# Nanobody variants against a MerR family regulator

The target is a DNA-binding transcriptional regulator of the MerR family.

Target sequence: MTIDTERQLMTVGELSRRTGVSVKNLRQYTDWGLVYTVGRSAGNYRLFDNDALWCLQLIGTLRQLGVTVAEIRELTHEYLDHGCDQPFGPLVAKRLHTARARIEDRIAELQQTLHRINEFESRHQAELSDRPGVDLGADDPRQSCSKA

Starting nanobody, numbered sequentially along the chain: AVQLQASGGGFVQPGGSLRLSCAASGFTGDPLAMGWFRQAPGKEREFVSAINFVFGTTYYADSVKGRFTISRDNSKNTVYLQMNSLRAEDTATYYCAASDRIINLYDLSTQFDYWGQGTQVTVSS

In silico complex, binder last:
């Protein structure tokens, strides 16, 4: 009985199945240095190990929280440039603060729009109801509403 | 062959506690997640709790948050479900499940391919 290998290796297809990340995106992430191969199979397919699972879980989590791929590339570059000596957590926290700010800005924009709807409805309550003699379209300037 | 051995079920009074355990074996490599589902008679199986083995992230159904705690033995493919403040509505067969895939928050019931036989939890009176 021979000893099993020390690594569990995966092709890009198996990695895609296990992570839910498309093969196209996995190849992009590998090209960008976000995910590393550990060799090639006898058939010349790229091989990945459990380190790839960890990296893809992190990428997926950050993307679900609104961090962009460009920001993930930036924080990865910063981490690697310092030889992995600086804490990783603060680099992630910085991008999460940026993502939060974008979300908060969007919420504010949507709340403003909701307020404008409420104001329009308040000002035109009669015109928006089914009341005789009052119509929102009464001042419609379009020529197509008259006979030629 | 993949096997999931669940244990720790039993009878308990309302307000009591039980601890379930589940050991996984037969995986090529480690599973990436394990969890618990339950099914009461006449009802559909429902998600209870799960733990992601990559980050250690835990997930809970709203009905059990604050009462149940999932944990993992770091040296084994074994998970535990500590069930406190048990209620009659917690009565069910509890199934351990495992996945060799990374799980996500929004479709937990379809991401587990390996299932144990189940252990009965009865909260009586």
């Amino acid at each position: 009985m021979t000893i099993d290998t020390e690594r569990q290796l995966m092709t890009v297809g198996e990695l895609s199945r296990r992570t839910g990340v498309s093969v196209k995106n996995l190849r992009q992430y590998t090209d960008w240095g976000l995910v590393y191969t550990v060799g090639r199979s006898a058939g010349n397919y790229r091989l990945f190990d459990n380190d790839a699972l960890w990296c893809l879980q992190l990428i997926g989590t950050l993307r679900q929280l609104g961090v962009t791929v460009a920001e993930i590339r930036e924080l990865t570059h910063e981490y690697l440039d310092h030889g992995c000596d600086q804490p990783f957590g603060p680099l992630v926290a910085k991008r999460l603060h940026t993502a939060r700010a974008r979300i908060e800005d969007r919420i504010a924009e949507l709340q403003q729009t909701l307020h404008r709807i409420n104001e329009f409805e308040s000002r035109h309550q009669a015109e928006l109801s089914d009341r005789p003699g009052v119509d929102l379209g009464a001042d419609d300037p379009r020529q197509s509403c008259s006979k030629a | 062959a993949v096997q999931l051995q669940a244990s720790g079920g039993g009878f308990v009074q309302p307000g009591g506690s039980l601890r379930l355990s589940c050991a996984a074996s037969g995986f090529t490599g480690d599973p990436l997640a394990m969890g618990w589902f339950r099914q009461a008679p006449g009802k559909e199986r429902e998600f209870v709790s799960a733990i992601n083995f990559v980050f250690g992230t835990t997930y809970y159904a709203d009905s059990v948050k604050g009462r149940f705690t999932i944990s993992r033995d770091n040296s084994k493919n074994t998970v535990y479900l500590q069930m406190n403040s048990l209620r009659a509505e917690d009565t069910a067969t509890y199934y351990c499940a495992a996945s060799d895939r990374i799980i996500n928050l929004y479709d937990l019931s379809t991401q587990f391919d390996y299932w144990g036989q189940g252990t009965q939890v009865t909260v009586s009176s």

All structures and changes in binding described here are computed, not measured.

## Phenylalanine in place of Leu32

The first step puts phenylalanine in place of the binder's Leu32, a CDR1 residue resting against the target's Arg18 and Leu53. The change appears highly detrimental to predicted binding. No reliable pose emerges, perhaps because the space that holds leucine cannot take a rigid ring. The starting sequence remains the working design.

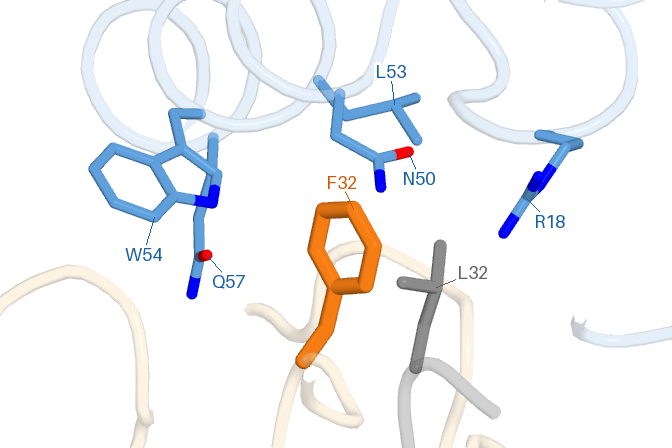
Phenylalanine (orange) in place of Leu32 (gray), with target residues including Arg18 and Leu53 in blue. Each close-up shows one of several predicted models, with close polar atoms joined by dashes; the text goes by what most predictions agree on, which may be fewer bonds.

## Glutamine in place of Thr28, glutamate in place of Ile102

Thr28 in CDR1 only grazes target Gln8, while Ile102 in CDR3 lies against target Thr19 and Gln57 and shares a main-chain hydrogen bond with Arg18. If glutamine and glutamate replace them, binding is expected to weaken sharply. The variant cannot be placed with confidence and is dropped. Partly burying a charge at 102 is a plausible cause, though the two changes are not separated.

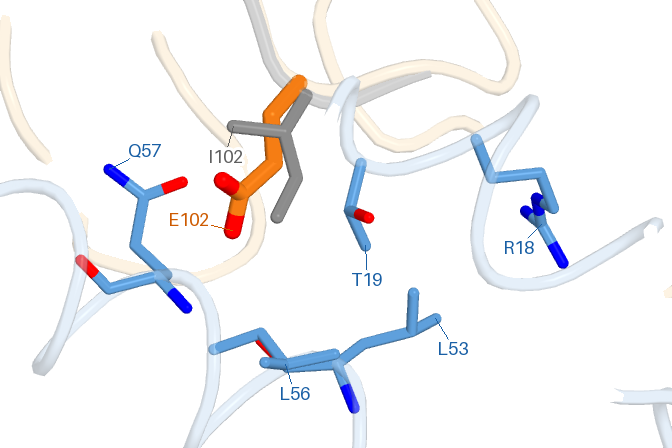
Glutamate in place of Ile102, laid onto the earlier pose near target Arg18, Thr19 and Gln57.

## Tyrosine in place of Gly29, aspartate in place of Asn52

Gly29 in CDR1 scarcely reaches target Gln8, and Asn52 in CDR2 hydrogen-bonds to target Gln57. With tyrosine and aspartate in their places, the modelled grip tightens greatly, and both enter the working design.

Tyr29 spreads across the target's Gln8, Met10, Glu14 and Arg18, and its neighbour Asp30 now meets Gln8, adding a backbone hydrogen bond. Asp52 only brushes Gln57 in this model. The ring probably fills surface that glycine leaves bare, but this step alone cannot divide the credit.

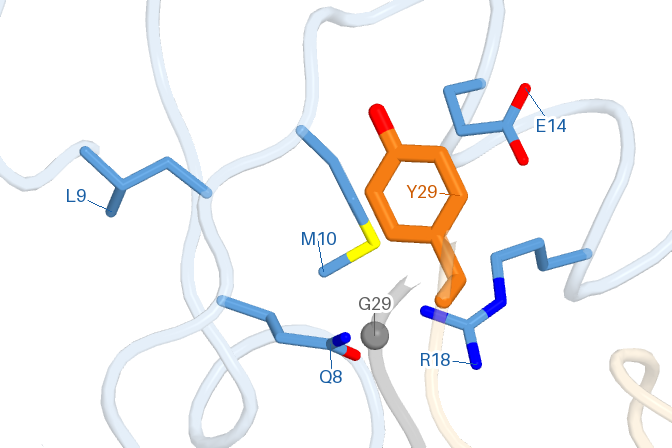
Tyrosine in place of Gly29 near target Gln8, Met10, Glu14 and Arg18, with the old binder laid onto the new pose.

## Isoleucine in place of Arg101, valine in place of Ile102

In CDR3, Arg101 leans on target Arg18, close to the like charge of Arg17, and Ile102 covers target Thr19 and Gln57. Substituting isoleucine and valine appears very damaging to predicted binding, so neither is kept. There is no trustworthy pose to inspect, but lost packing may outweigh any relief of charge repulsion.

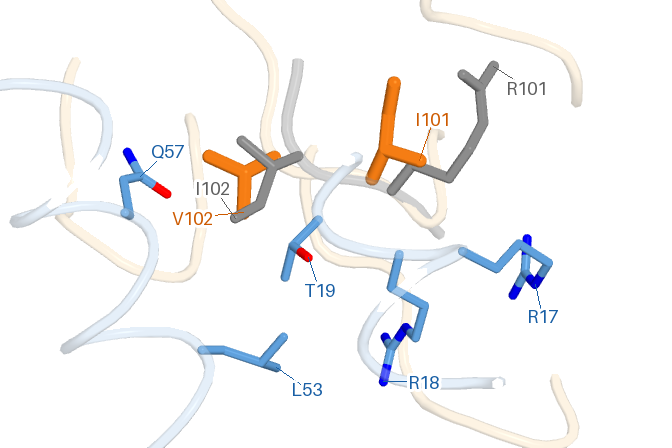
Isoleucine in place of Arg101 and valine in place of Ile102, laid onto the earlier pose near target Arg17, Arg18 and Thr19.

## Aspartate in place of Thr110

Thr110 in CDR3 has no persistent contact with the target. If aspartate is introduced here, binding is predicted to stay about the same. The new side chain finds no partner either, which likely explains the indifference. The working design keeps threonine.

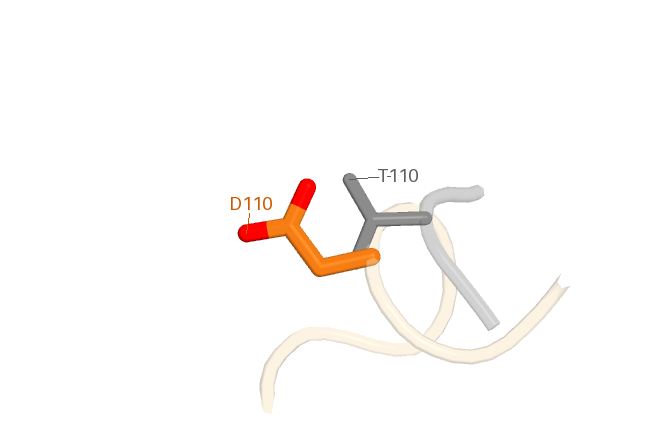
Aspartate in place of Thr110, with no target residue near enough to draw.

## Isoleucine in place of Phe55, glutamine in place of Arg101

Phe55 in CDR2 sits against Trp54, Gln57 and Leu58 on a target helix, while Arg101 contacts target Arg18. The computed grip of the variant with isoleucine and glutamine loosens severely. It yields no convincing complex and is set aside. Losing the flat ring beside target Trp54 could be responsible, as could losing the arginine.

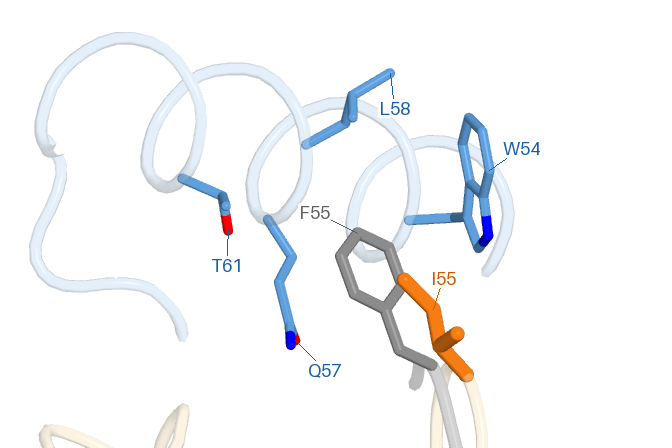
Isoleucine in place of Phe55, laid onto the earlier pose near target Trp54, Gln57 and Leu58.

## Tyrosine in place of Val54

The binder's Val54, in CDR2, touches the target's Trp54 and Gln57. Tyrosine here appears detrimental to predicted binding, and valine stays. The ring keeps both contacts and also reaches target Leu53, so the contacts do not explain the loss. It may simply be too bulky to sit comfortably.

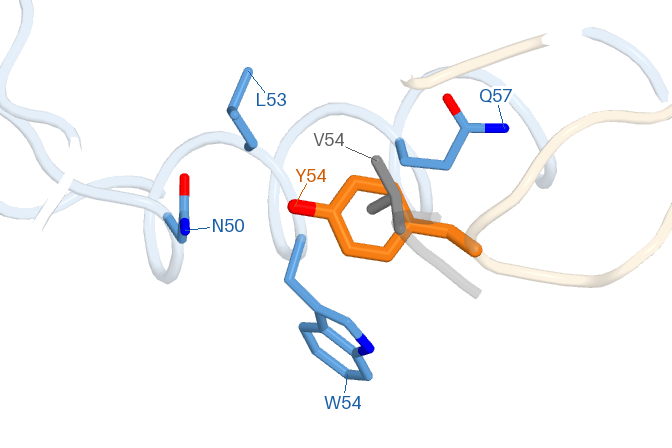
Tyrosine in place of Val54, beside target Leu53, Trp54 and Gln57.

## Arginine in place of Gly56

Gly56 in CDR2 makes no lasting contact with the target. If arginine takes its place, binding is predicted to improve, and the change joins the working design.

Arg56 does not steadily engage the target either. The gains appear in CDR3, where Asn104 hydrogen-bonds to target Gln64 and Tyr106 settles against Gln64 and Leu65. The effect seems indirect, possibly through a stiffer CDR2 or altered charge.

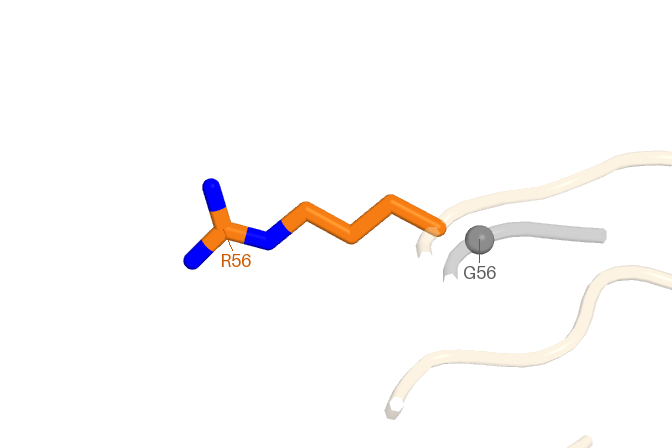
Arginine in place of Gly56, with no target residue near enough to draw.

## Tryptophan in place of Thr28, glutamine in place of Asp30

Thr28 skims target Gln8, whereas Asp30 rests on it and makes backbone hydrogen bonds to Gln8 and Arg18. With tryptophan and glutamine in these CDR1 positions, the predicted grip loosens greatly, and the pair is discarded.

The pose shifts, and neither new residue holds a contact. Tyr29 loses a hydrogen bond that it makes in the working design to the backbone of target Leu9, and Tyr106 leaves target Leu65. Disturbing CDR1 seems to reseat the whole binder.

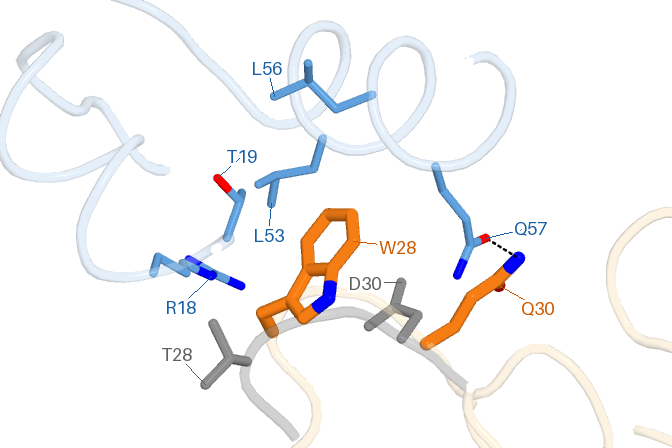
Tryptophan in place of Thr28 and glutamine in place of Asp30, with the old binder laid onto the new pose and target Arg18, Thr19 and Leu53 drawn.

## Proline in place of Tyr29

Tyr29 covers target Gln8, Met10, Glu14 and Arg18 and bonds to the Leu9 backbone. Proline appears strongly detrimental to computed binding and is not retained. It touches only Arg18. Binder Asp30 also lets go of target Gln8, and Arg101 stops packing against target Arg17, although Val54 picks up target Leu53. This single change supports a major role for the tyrosine, though proline may also distort the loop.

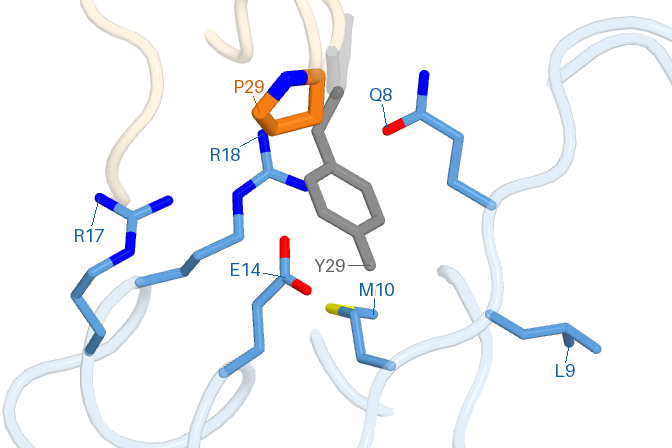
Proline in place of Tyr29, beside target Gln8, Met10, Glu14 and Arg18.

## Tryptophan in place of Phe55

Phe55 occupies the patch formed by target Trp54, Gln57 and Leu58. If tryptophan is introduced, binding is expected to weaken, so phenylalanine remains. The indole keeps those contacts and adds a hydrogen bond to the backbone of target Trp54. The contacts leave the loss unexplained, although the larger ring may fit less well.

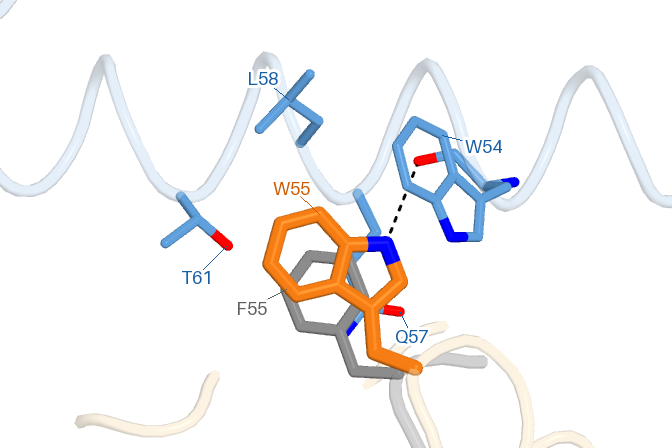
Tryptophan in place of Phe55, beside target Trp54, Gln57 and Leu58.

## Arginine in place of Phe55

Arginine now replaces the same ring on that largely hydrophobic patch. The modelled grip loosens, leaving the working design unchanged. Arg55 lies along target Gln57 and hydrogen-bonds to it, but gives up Trp54 and Leu58. Binder Asp52 loses the hydrogen bond to Gln57 that it has in the working design, while Val54 gains target Leu53. A polar bond apparently cannot repay the lost hydrophobic packing.

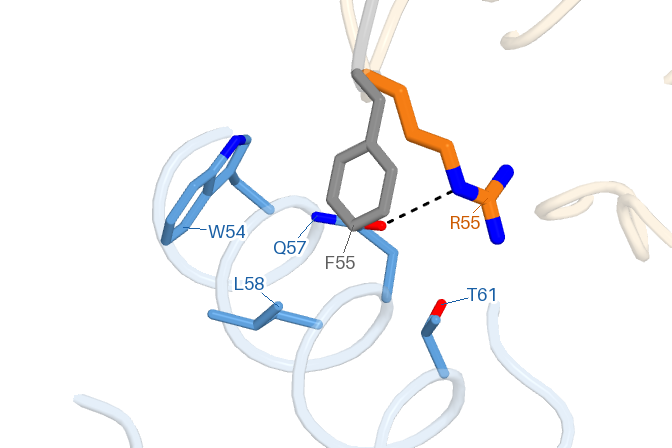
Arginine in place of Phe55, beside target Trp54, Gln57 and Leu58.

## Asparagine in place of Tyr29, aspartate in place of Leu32

Both CDR1 residues touch target Arg18, with Tyr29 extending to the target loop around Gln8 and Leu32 to Leu53. Asparagine and aspartate together appear very harmful to predicted binding and are rejected. No dependable pose is found. These small polar groups probably cannot supply the same packing, though their separate costs are unknown.

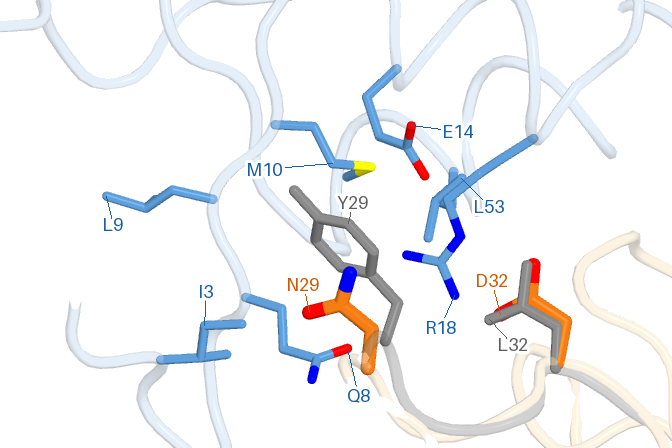
Asparagine in place of Tyr29 and aspartate in place of Leu32, laid onto the earlier pose near target Gln8, Arg18 and Leu53.

## Asparagine in place of Tyr29, tyrosine in place of Arg101

Tyr29 spans the target surface from Gln8 to Arg18, and Arg101 lies against target Arg17 and Arg18. If asparagine and tyrosine replace them, predicted binding falls steeply, and neither is carried forward. The binder's placement is uncertain. Losing the ring at 29 would fit the earlier results, but position 101 may contribute too.

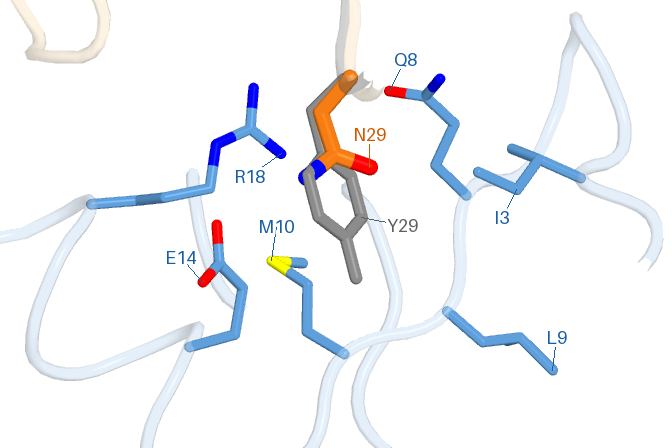
Asparagine in place of Tyr29, laid onto the earlier pose near target Gln8, Met10, Glu14 and Arg18.

## Tyrosine in place of Leu32, leucine in place of Phe55

Leu32 meets target Arg18 and Leu53, and Phe55 meets target Trp54, Gln57 and Leu58. The computed grip of the variant with tyrosine and leucine loosens drastically, and it is dropped. No credible pose results. As with phenylalanine, a ring at 32 may crowd the site, though the change at 55 cannot be excluded.

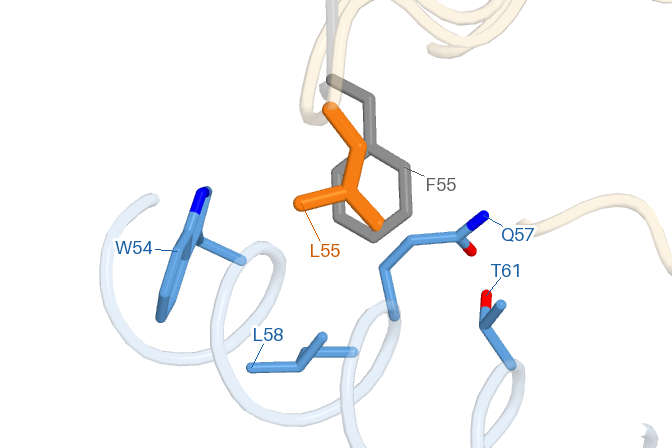
Leucine in place of Phe55, with target Trp54, Gln57 and Leu58.

## Isoleucine in place of Val54, lysine in place of Arg101

Val54 contacts target Trp54 and Gln57, and Arg101 contacts target Arg17 and Arg18. Isoleucine and lysine together appear inconsequential for predicted binding, and the working design stands. Ile54 adds target Leu53, while Lys101 keeps Arg18 and stays near Arg17 without packing against it. Both conservative changes may be tolerated, or their effects may cancel.

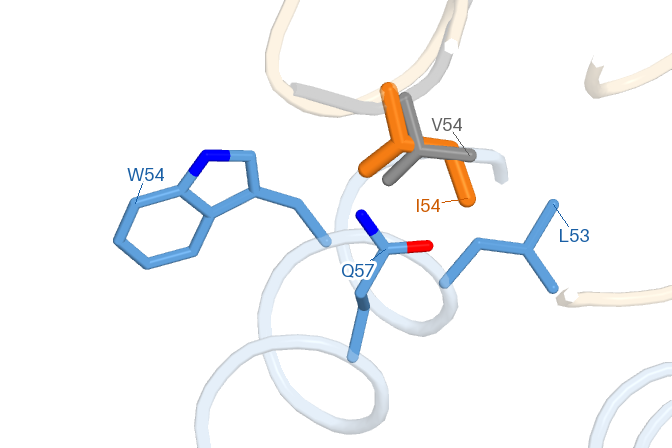
Isoleucine in place of Val54, beside target Leu53, Trp54 and Gln57.

## What the predictions favor

The best design carries Tyr29, Asp52 and Arg56. Its interface is modelled with confidence, and it is predicted to bind far better than the start.

Final sequence: AVQLQASGGGFVQPGGSLRLSCAASGFTYDPLAMGWFRQAPGKEREFVSAIDFVFRTTYYADSVKGRFTISRDNSKNTVYLQMNSLRAEDTATYYCAASDRIINLYDLSTQFDYWGQGTQVTVSS

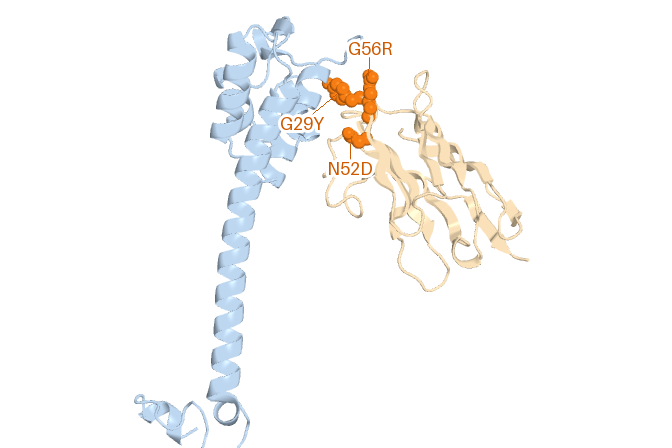
The final complex, with the target pale blue, the binder pale orange and side chains that differ from the start as orange spheres.

The predictions favor a binder that surrounds target Arg18 and covers the helical face around Trp54 and Gln57. In CDR1, that means tyrosine at 29 reaching the target's Gln8 to Met10 loop, Asp30 with its backbone bonds intact, and leucine rather than a ring at 32. In CDR2, they favor a compact aliphatic residue at 54 and phenylalanine over tryptophan or arginine at 55. Asp52 bonds to target Gln57, though it is never tested alone, and Arg56 seems to help indirectly.

In CDR3, Asp100 forms a salt bridge with target Arg17, and Asn104 and Tyr106 reach the target's Gln64 and Leu65, but none of these is varied. A long basic residue at 101 and isoleucine at 102 look safest, on the evidence of paired changes only. The models generally disfavor charges at hydrophobic contacts and larger rings where a side chain already fits, even when those rings add contacts.